Scientist: The target is a DUF4347 domain-containing protein from Methanosarcina mazei, with this sequence: MFIPDITSNLDFQTGAASDSYFINNGIDSLDDTTDVNIVLIHTHGGVSGSSCRLQFKDGSLLTASDVSNWLDQRDGGFFFAGACSSAKYTDLGYAFIYKGFDSYFGYRGTVNTMRNARFYAAFFEHASLADVEVCDAADYAEDQVFLDFGYADDVGDNTFFGDYVYKRQS

The starting minibinder is: MEIKLPLAIGGDKLHIALDIDDENGEEFFLMVILEKKGDKYEIIKQYPDNPKIKVELDPEKNILYIIEE

Backbone model:
Amino acid sequence: MFIPDITSNLDFQTGAASDSYFINNGIDSLDDTTDVNIVLIHTHGGVSGSSCRLQFKDGSLLTASDVSNWLDQRDGGFFFAGACSSAKYTDLGYAFIYKGFDSYFGYRGTVNTMRNARFYAAFFEHASLADVEVCDAADYAEDQVFLDFGYADDVGDNTFFGDYVYKRQS
Amino acid sequence: MEIKLPLAIGGDKLHIALDIDDENGEEFFLMVILEKKGDKYEIIKQYPDNPKIKVELDPEKNILYIIEE
């Protein structure tokens, strides 16, 4: 149900279409079943009832239903959902897992924008090393956020759905 | 703001989407898709065309730099 109405009404030239571009172009790109996709998204997050959603500034939402309806089955990948409460409930992350992502990372609560950015920079730095599992990269990233900010409890309240020992594909 | 993303976690395509506020409370939006060509990544899609945001790929180190100027 998503997309046809939003796509027809948005102008990518104005900057008001930021989340539409992800949904319309990112989701289509995720349908390439011959590719292993690594996704990093840093946006606002929220919940409604017992459901997670990624929330974009233009009011667009990405929900578990959107993923279930629009994303074709794929063979592997890693989804980093750098958004508030992106793993507070299981519906959004499991929708990606059911579509064939190996692993989904998310936060259980609200996270500060700058600590989130520091976290995933450190996370991907560590996860890029040979034989480093994503769960260890998350521990490393939390430590780096604490060193830089003196506080990391928000980004440290995270979890994985699926393969928490996912690691670098050569 | 500067974000430094090493890309060697693997995968044939990398999708990076940022929809946040910068340090001044102004909208910072970027979507970048990279595709692995042989043993190196290339930027195959970047949106929007924003002169405040510089996106650079160091192909020898496989590091993506995202810099707000």
């Amino acid at each position: 149900m998503f997309i046809p109405d939003i796509t027809s009404n948005l102008d990518f030239q104005t900057g008001a279409a930021s989340d539409s571009y992800f949904i319309n172009n990112g989701i289509d790109s995720l349908d390439d079943t011959t590719d292993v996709n690594i996704v990093l998204i840093h946006t606002h997050g929220g919940v409604s009832g017992s459901s997670c959603r990624l929330q974009f500034k233009d009011g667009s939402l990405l929900t578990a239903s959107d993923v279930s309806n629009w994303l074709d089955q794929r063979d592997g990948g890693f989804f980093f959902a750098g958004a508030c409460s992106s793993a507070k409930y299981t519906d959004l992350g499991y929708a990606f897992i059911y579509k064939g992502f190996d692993s989904y990372f998310g936060y259980r609560g609200t996270v500060n924008t700058m600590r989130n950015a520091r976290f995933y920079a450190a996370f991907f730095e560590h996860a890029s090393l040979a034989d480093v599992e994503v769960c260890d990269a998350a521990d490393y990233a939390e430590d780096q956020v604490f060193l830089d900010f003196g506080y990391a409890d928000d980004v440290g309240d995270n979890t994985f759905f699926g393969d928490y020992v996912y690691k670098r594909q050569s | 703001m500067e974000i430094k993303l090493p890309l060697a976690i693997g995968g044939d395509k990398l999708h990076i989407a940022l929809d946040i506020d910068d340090e001044n409370g102004e909208e910072f939006f970027l979507m970048v898709i990279l595709e692995k060509k042989g043993d190196k990544y290339e930027i195959i899609k970047q949106y929007p065309d924003n002169p405040k945001i510089k996106v650079e790929l160091d192909p020898e180190k496989n590091i993506l730099y995202i810099i707000e100027e």

Colleague: Every structure and effect here is computed rather than measured, with outcomes judged by how a predicted interface scores.

Scientist: What does I9W+G11W+Y47E do to the binder?

Colleague: It ranks lower than the start, which stays our baseline. Loop residue I9 lies against the target's I38, F124 and A127; W9 keeps only F124 of these, while W11 takes over I38. E47 trades ring packing with target Y21 for a hydrogen bond. The pose shifts, perhaps to fit two bulky tryptophans into one loop.

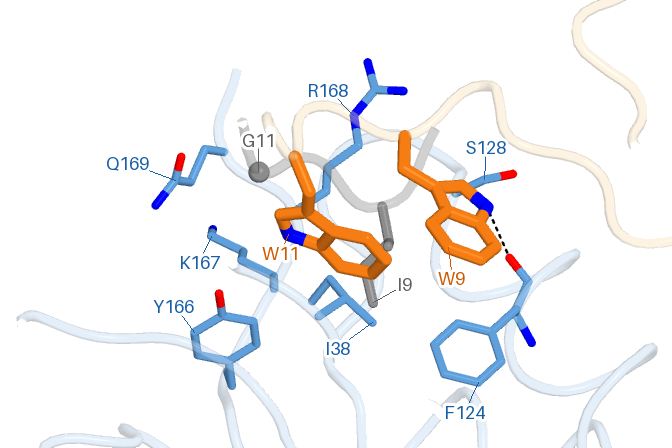
I9W and G11W near target I38, F124 and R168, with old side chains gray, new ones orange and target residues blue. Dashes in these pictures mark polar contacts in a single prediction; the discussion ignores those that don't recur across predictions.

Scientist: And L18V+K36V+Y47W?

Colleague: That is far inferior by the score, and the model cannot place the binder reliably. In the baseline, L18 touches target H42, Y47 touches target Y21, and K36 has no lasting partner. Without a pose, I can't say which swap is responsible.

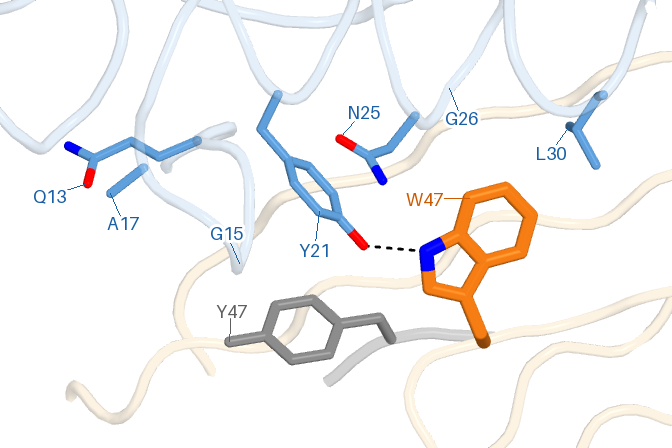
Y47W with target G15, Y21 and N25.

Scientist: How does Q46K+K54E fare?

Colleague: It ranks higher and becomes the baseline. Neither strand position holds a steady target contact before or after, so the contacts don't directly explain it. Elsewhere, binder H15 gains packing with target I27 and a hydrogen bond to the backbone of G26.

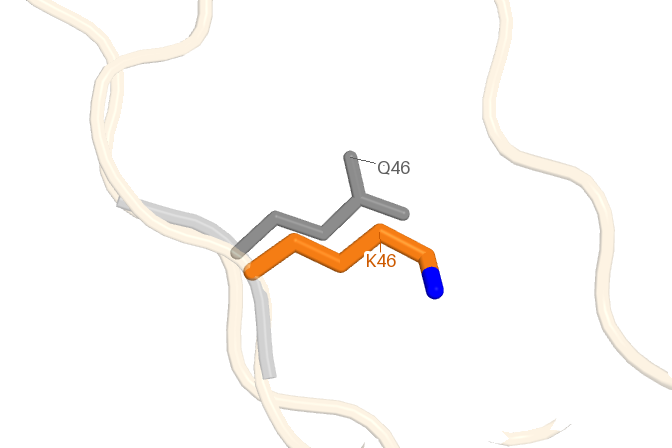
Q46K, with no target residue near enough to draw.

Scientist: What about D19Y+D21S, in the binder's second strand?

Colleague: Predicted affinity is much lower. That strand pairs with the target's own, backbone to backbone. Y19 keeps the pairing with target H42 but loses D19's hydrogen bond to the backbone of K57, and S21 gives up D21's salt bridge with that lysine. Removing both acids beside a positive charge may be the cost.

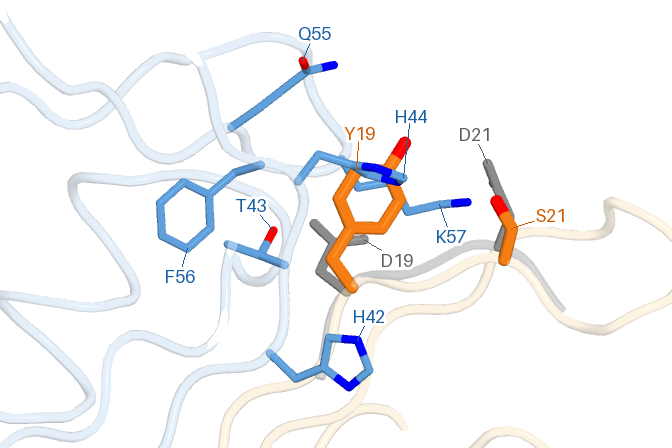
D19Y and D21S beside target H42, H44 and K57.

Scientist: What happens with I3L+G11A+H15L?

Colleague: The ranking is about the same, so the baseline stays. L3, like I3, only grazes target Y120, and A11 adds packing with target I38. L15 keeps the backbone pairing but exchanges histidine's side-chain hydrogen bonds and I27 contact for target F22, G26 and L30. Gains and losses may cancel.

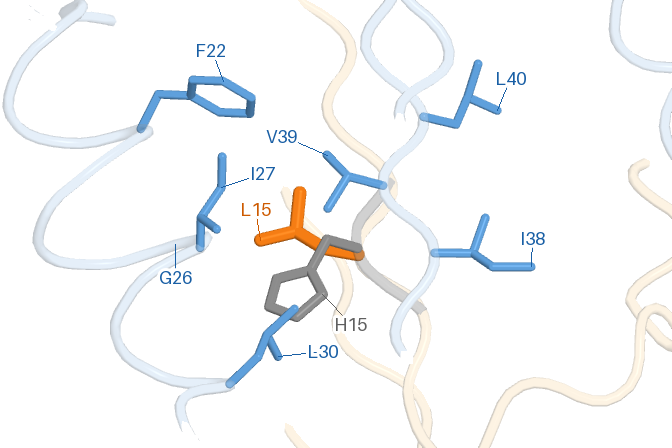
H15L among target F22, G26, L30 and V39.

Scientist: And G10F+G11E+H15G?

Colleague: The modelled interface deteriorates sharply. F10 reaches target I38, Y166 and R168, and E11 meets N37, where the glycines made little contact, but binder I9 loses I38. G15 still pairs with the target strand, yet has no side chain to cover I27 and V39. Glycine also favors strands poorly, so it is a plausible cause, though not isolated.

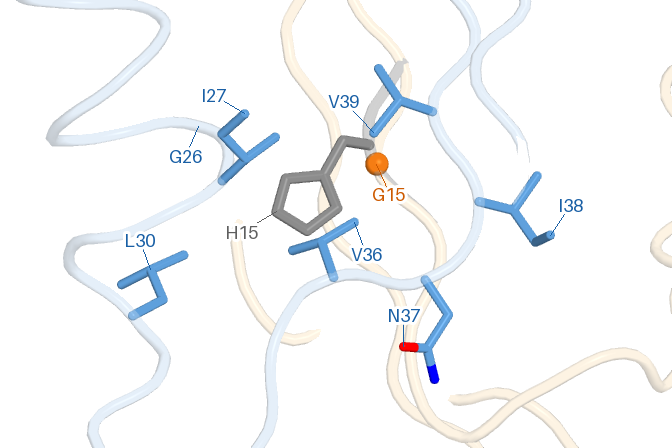
H15G near target I27, N37 and V39.

Scientist: Where does I3L+P48T+V55I land?

Colleague: It ranks far higher, and all three swaps enter the baseline. L3 still just brushes target Y120. P48 and V55 had no steady contacts, whereas T48 and I55 both meet target F12, and binder F29 gains target F56. Threonine suits a strand better than proline, and isoleucine offers an aromatic ring more nonpolar surface than valine, so I suspect those two.

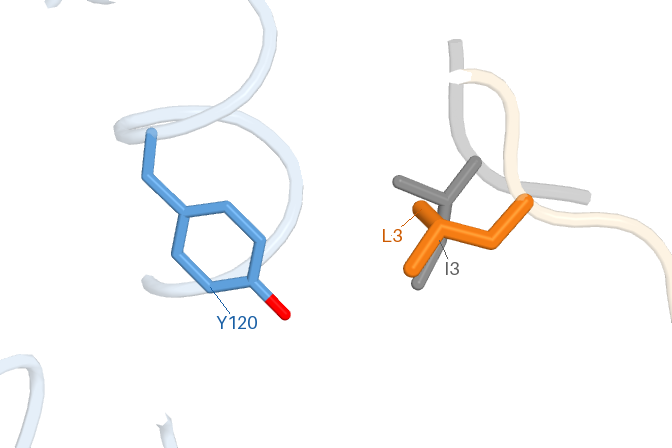
I3L beside target Y120.

Scientist: What follows from D12K+M31F?

Colleague: It is expected to hurt badly. Loop residue D12 sits near the like charge of target D35, so lysine looks attractive, but K12 makes only glancing contact and loses the hydrogen bonds to target V36. F31 keeps target Y21 and trades G26 for L10. The pose shifts, and binder H15 loses I27 and V39; the rigid ring may fit less easily than methionine.

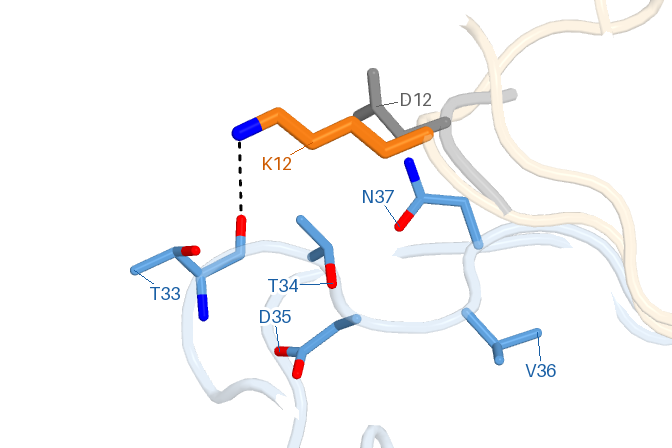
D12K near target D35, V36 and N37.

Scientist: How about I9P+D19Q?

Colleague: Predicted affinity is essentially unchanged. Q19 preserves D19's contacts and adds a hydrogen bond to the backbone of target Q55, suggesting the charge is dispensable. P9 abandons target I38, F124 and A127, so either that packing matters little or Q19 compensates.

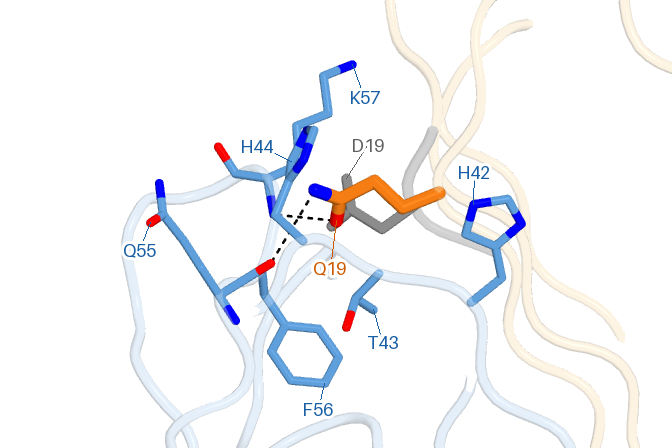
D19Q beside target H42, Q55 and K57.

Scientist: And G10P+H15L+D19P?

Colleague: That is inferior by the score. L15 keeps histidine's contacts, and P10 loses only faint ones with target R168 and Q169. P19, however, loses the backbone bond to target H42 and the contacts with T43, F56 and K57, and the pose shifts. Proline has no amide hydrogen to donate, which probably frays the strand pairing.

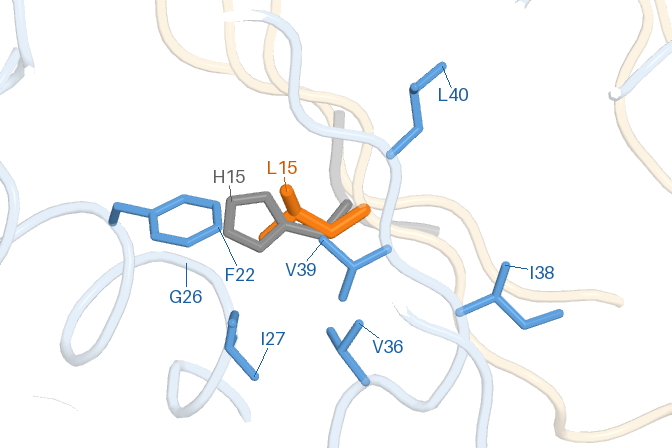
H15L with target F22, G26, I27 and V39.

Scientist: What does P6H+D12K give?

Colleague: It ranks about level, and the baseline stands. In the first strand, H6 keeps proline's contact with target E125 and adds a backbone hydrogen bond to S128. K12 touches target D35 without a salt bridge and loses its bonds to V36. Lysine is tolerated here, which points toward M31F, or its combination with D12K, in the earlier drop.

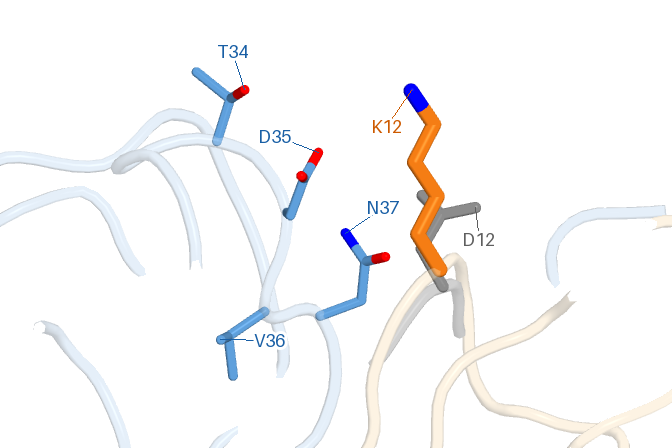
D12K next to target D35 and V36.

Scientist: What about L3V+A17P?

Colleague: It ranks far lower, with no dependable binding pose. Binder L3 had little contact, but A17 sits in the paired strand, bonding to the backbones of target L40 and H42 with its methyl against F22 and I41. Proline there likely breaks the pairing.

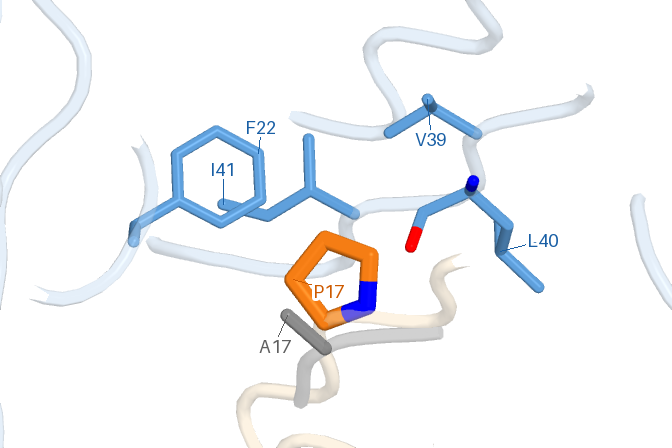
A17P laid onto the baseline's pose, near target F22, L40 and I41.

Scientist: And H15L+D19P on their own?

Colleague: Predicted affinity is lower. L15 retains its predecessor's contacts and adds target V36, while P19 again loses the H42 backbone bond and the pose moves. So the decline doesn't need G10P, and since H15L appeared in a neutral trial, D19P is the likelier cause.

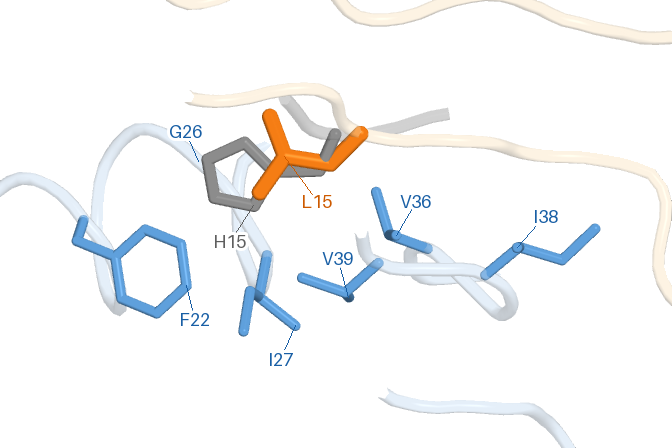
H15L among target F22, I27, V36 and V39.

Scientist: How does G10D+I43P+D58S compare?

Colleague: The modelled interface neither improves nor deteriorates appreciably. D10 turns a faint contact into a hydrogen bond with the backbone of target R168, P43 settles against target I6, and position 58 stays unengaged. Binder I16 and F29 lose target L40 and Y21 respectively, possibly offsetting those gains.

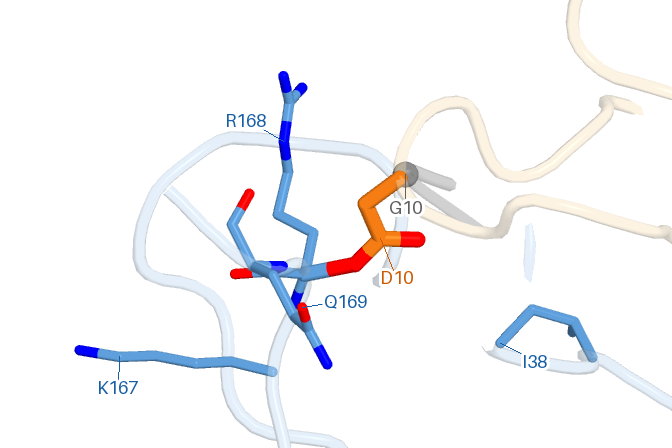
G10D near target R168 and Q169.

Scientist: What is the effect of K13M+I43R+Y47F?

Colleague: It is expected to hurt a great deal. M13 keeps its backbone pairing but loses lysine's salt bridge with target D35. R43, like I43, hardly reaches the target. F47 lacks the hydroxyl, losing the hydrogen bond to target G15's backbone and the T14 contact. These polar losses may add up, although that salt bridge also disappears in the neutral P6H+D12K trial.

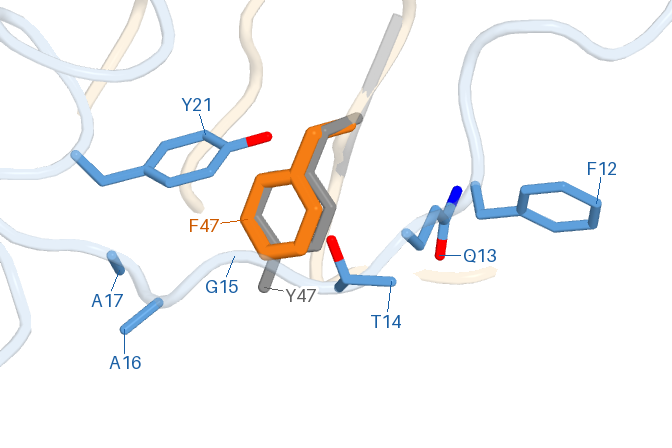
Y47F beside target T14, G15, A16 and Y21.

Scientist: And L18K+M31W?

Colleague: It ranks lower. L18 lightly touches target H42 and Y120, and K18 only skims M114. Where M31 rests on target Y21 and G26, W31 meets A16, Y21, F22 and I41, but in a different pose. As with phenylalanine, an aromatic at 31 may displace the binder, though neither swap appears alone.

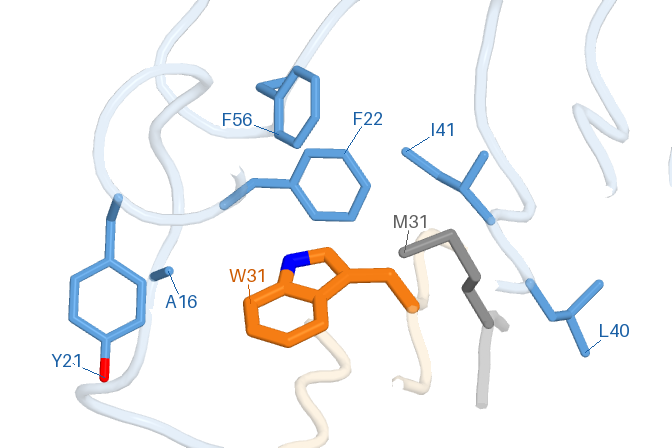
M31W near target A16, Y21, F22 and I41, with the old binder laid onto the new pose.

Scientist: What about P6H+D12K+H15L?

Colleague: The modelled interface improves, and this becomes the baseline. H6 again adds a backbone bond to target S128. K12 now forms a salt bridge with target D35, replacing binder K13's, and keeps the V36 backbone pairing. L15 touches target F22, G26, I27 and V39, as histidine did. Since P6H+D12K was neutral, H15L makes the difference in this setting, perhaps because leucine better suits that nonpolar patch.

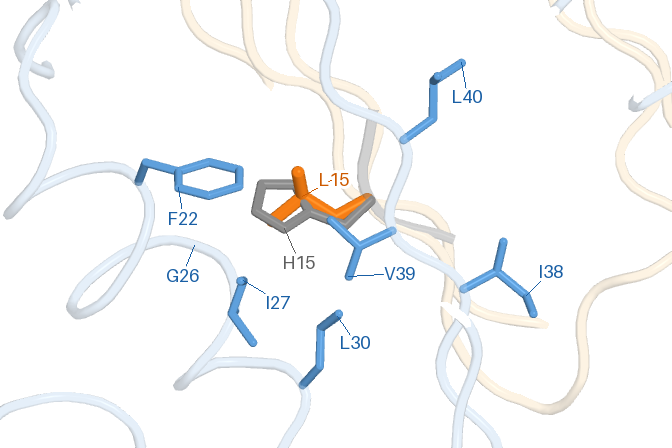
H15L against target F22, G26, I27 and V39.

Scientist: Which design is best overall?

Colleague: That one, which ranks far above the start and has a confidently predicted interface. It carries I3L+P6H+D12K+H15L+Q46K+P48T+K54E+V55I, giving: MELKLHLAIGGKKLLIALDIDDENGEEFFLMVILEKKGDKYEIIKKYTDNPKIEIELDPEKNILYIIEE

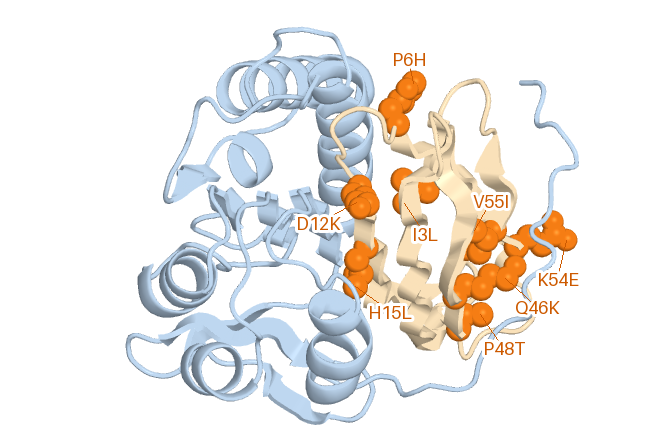
The final complex, with the target pale blue, the binder pale orange and side chains that differ from the start as orange spheres.

Scientist: So what does this target want from a binder?

Colleague: The predictions favor an unbroken strand, binder positions 13 to 19, paired with target I38, L40 and H42. Along it they favor leucine at 15, alanine at 17, and aspartate or glutamine at 19 to reach the backbone of target K57. Just before it, lysine at 12 can pair with target D35, though it helps only in combination.

On one flank, the best design covers target F12 with threonine at 48 and isoleucine at 55, and keeps methionine at 31 and tyrosine at 47 against target Y21. On the other, leucines at 3 and 5 meet target Y120.

The predictions disfavor proline at 17 or 19, glycine at 15, aromatics at 31, heavy bulk in the loop at 9 to 11, and stripping polar partners from target K57 or G15. Each of those warnings comes from combined swaps, so it remains an inference.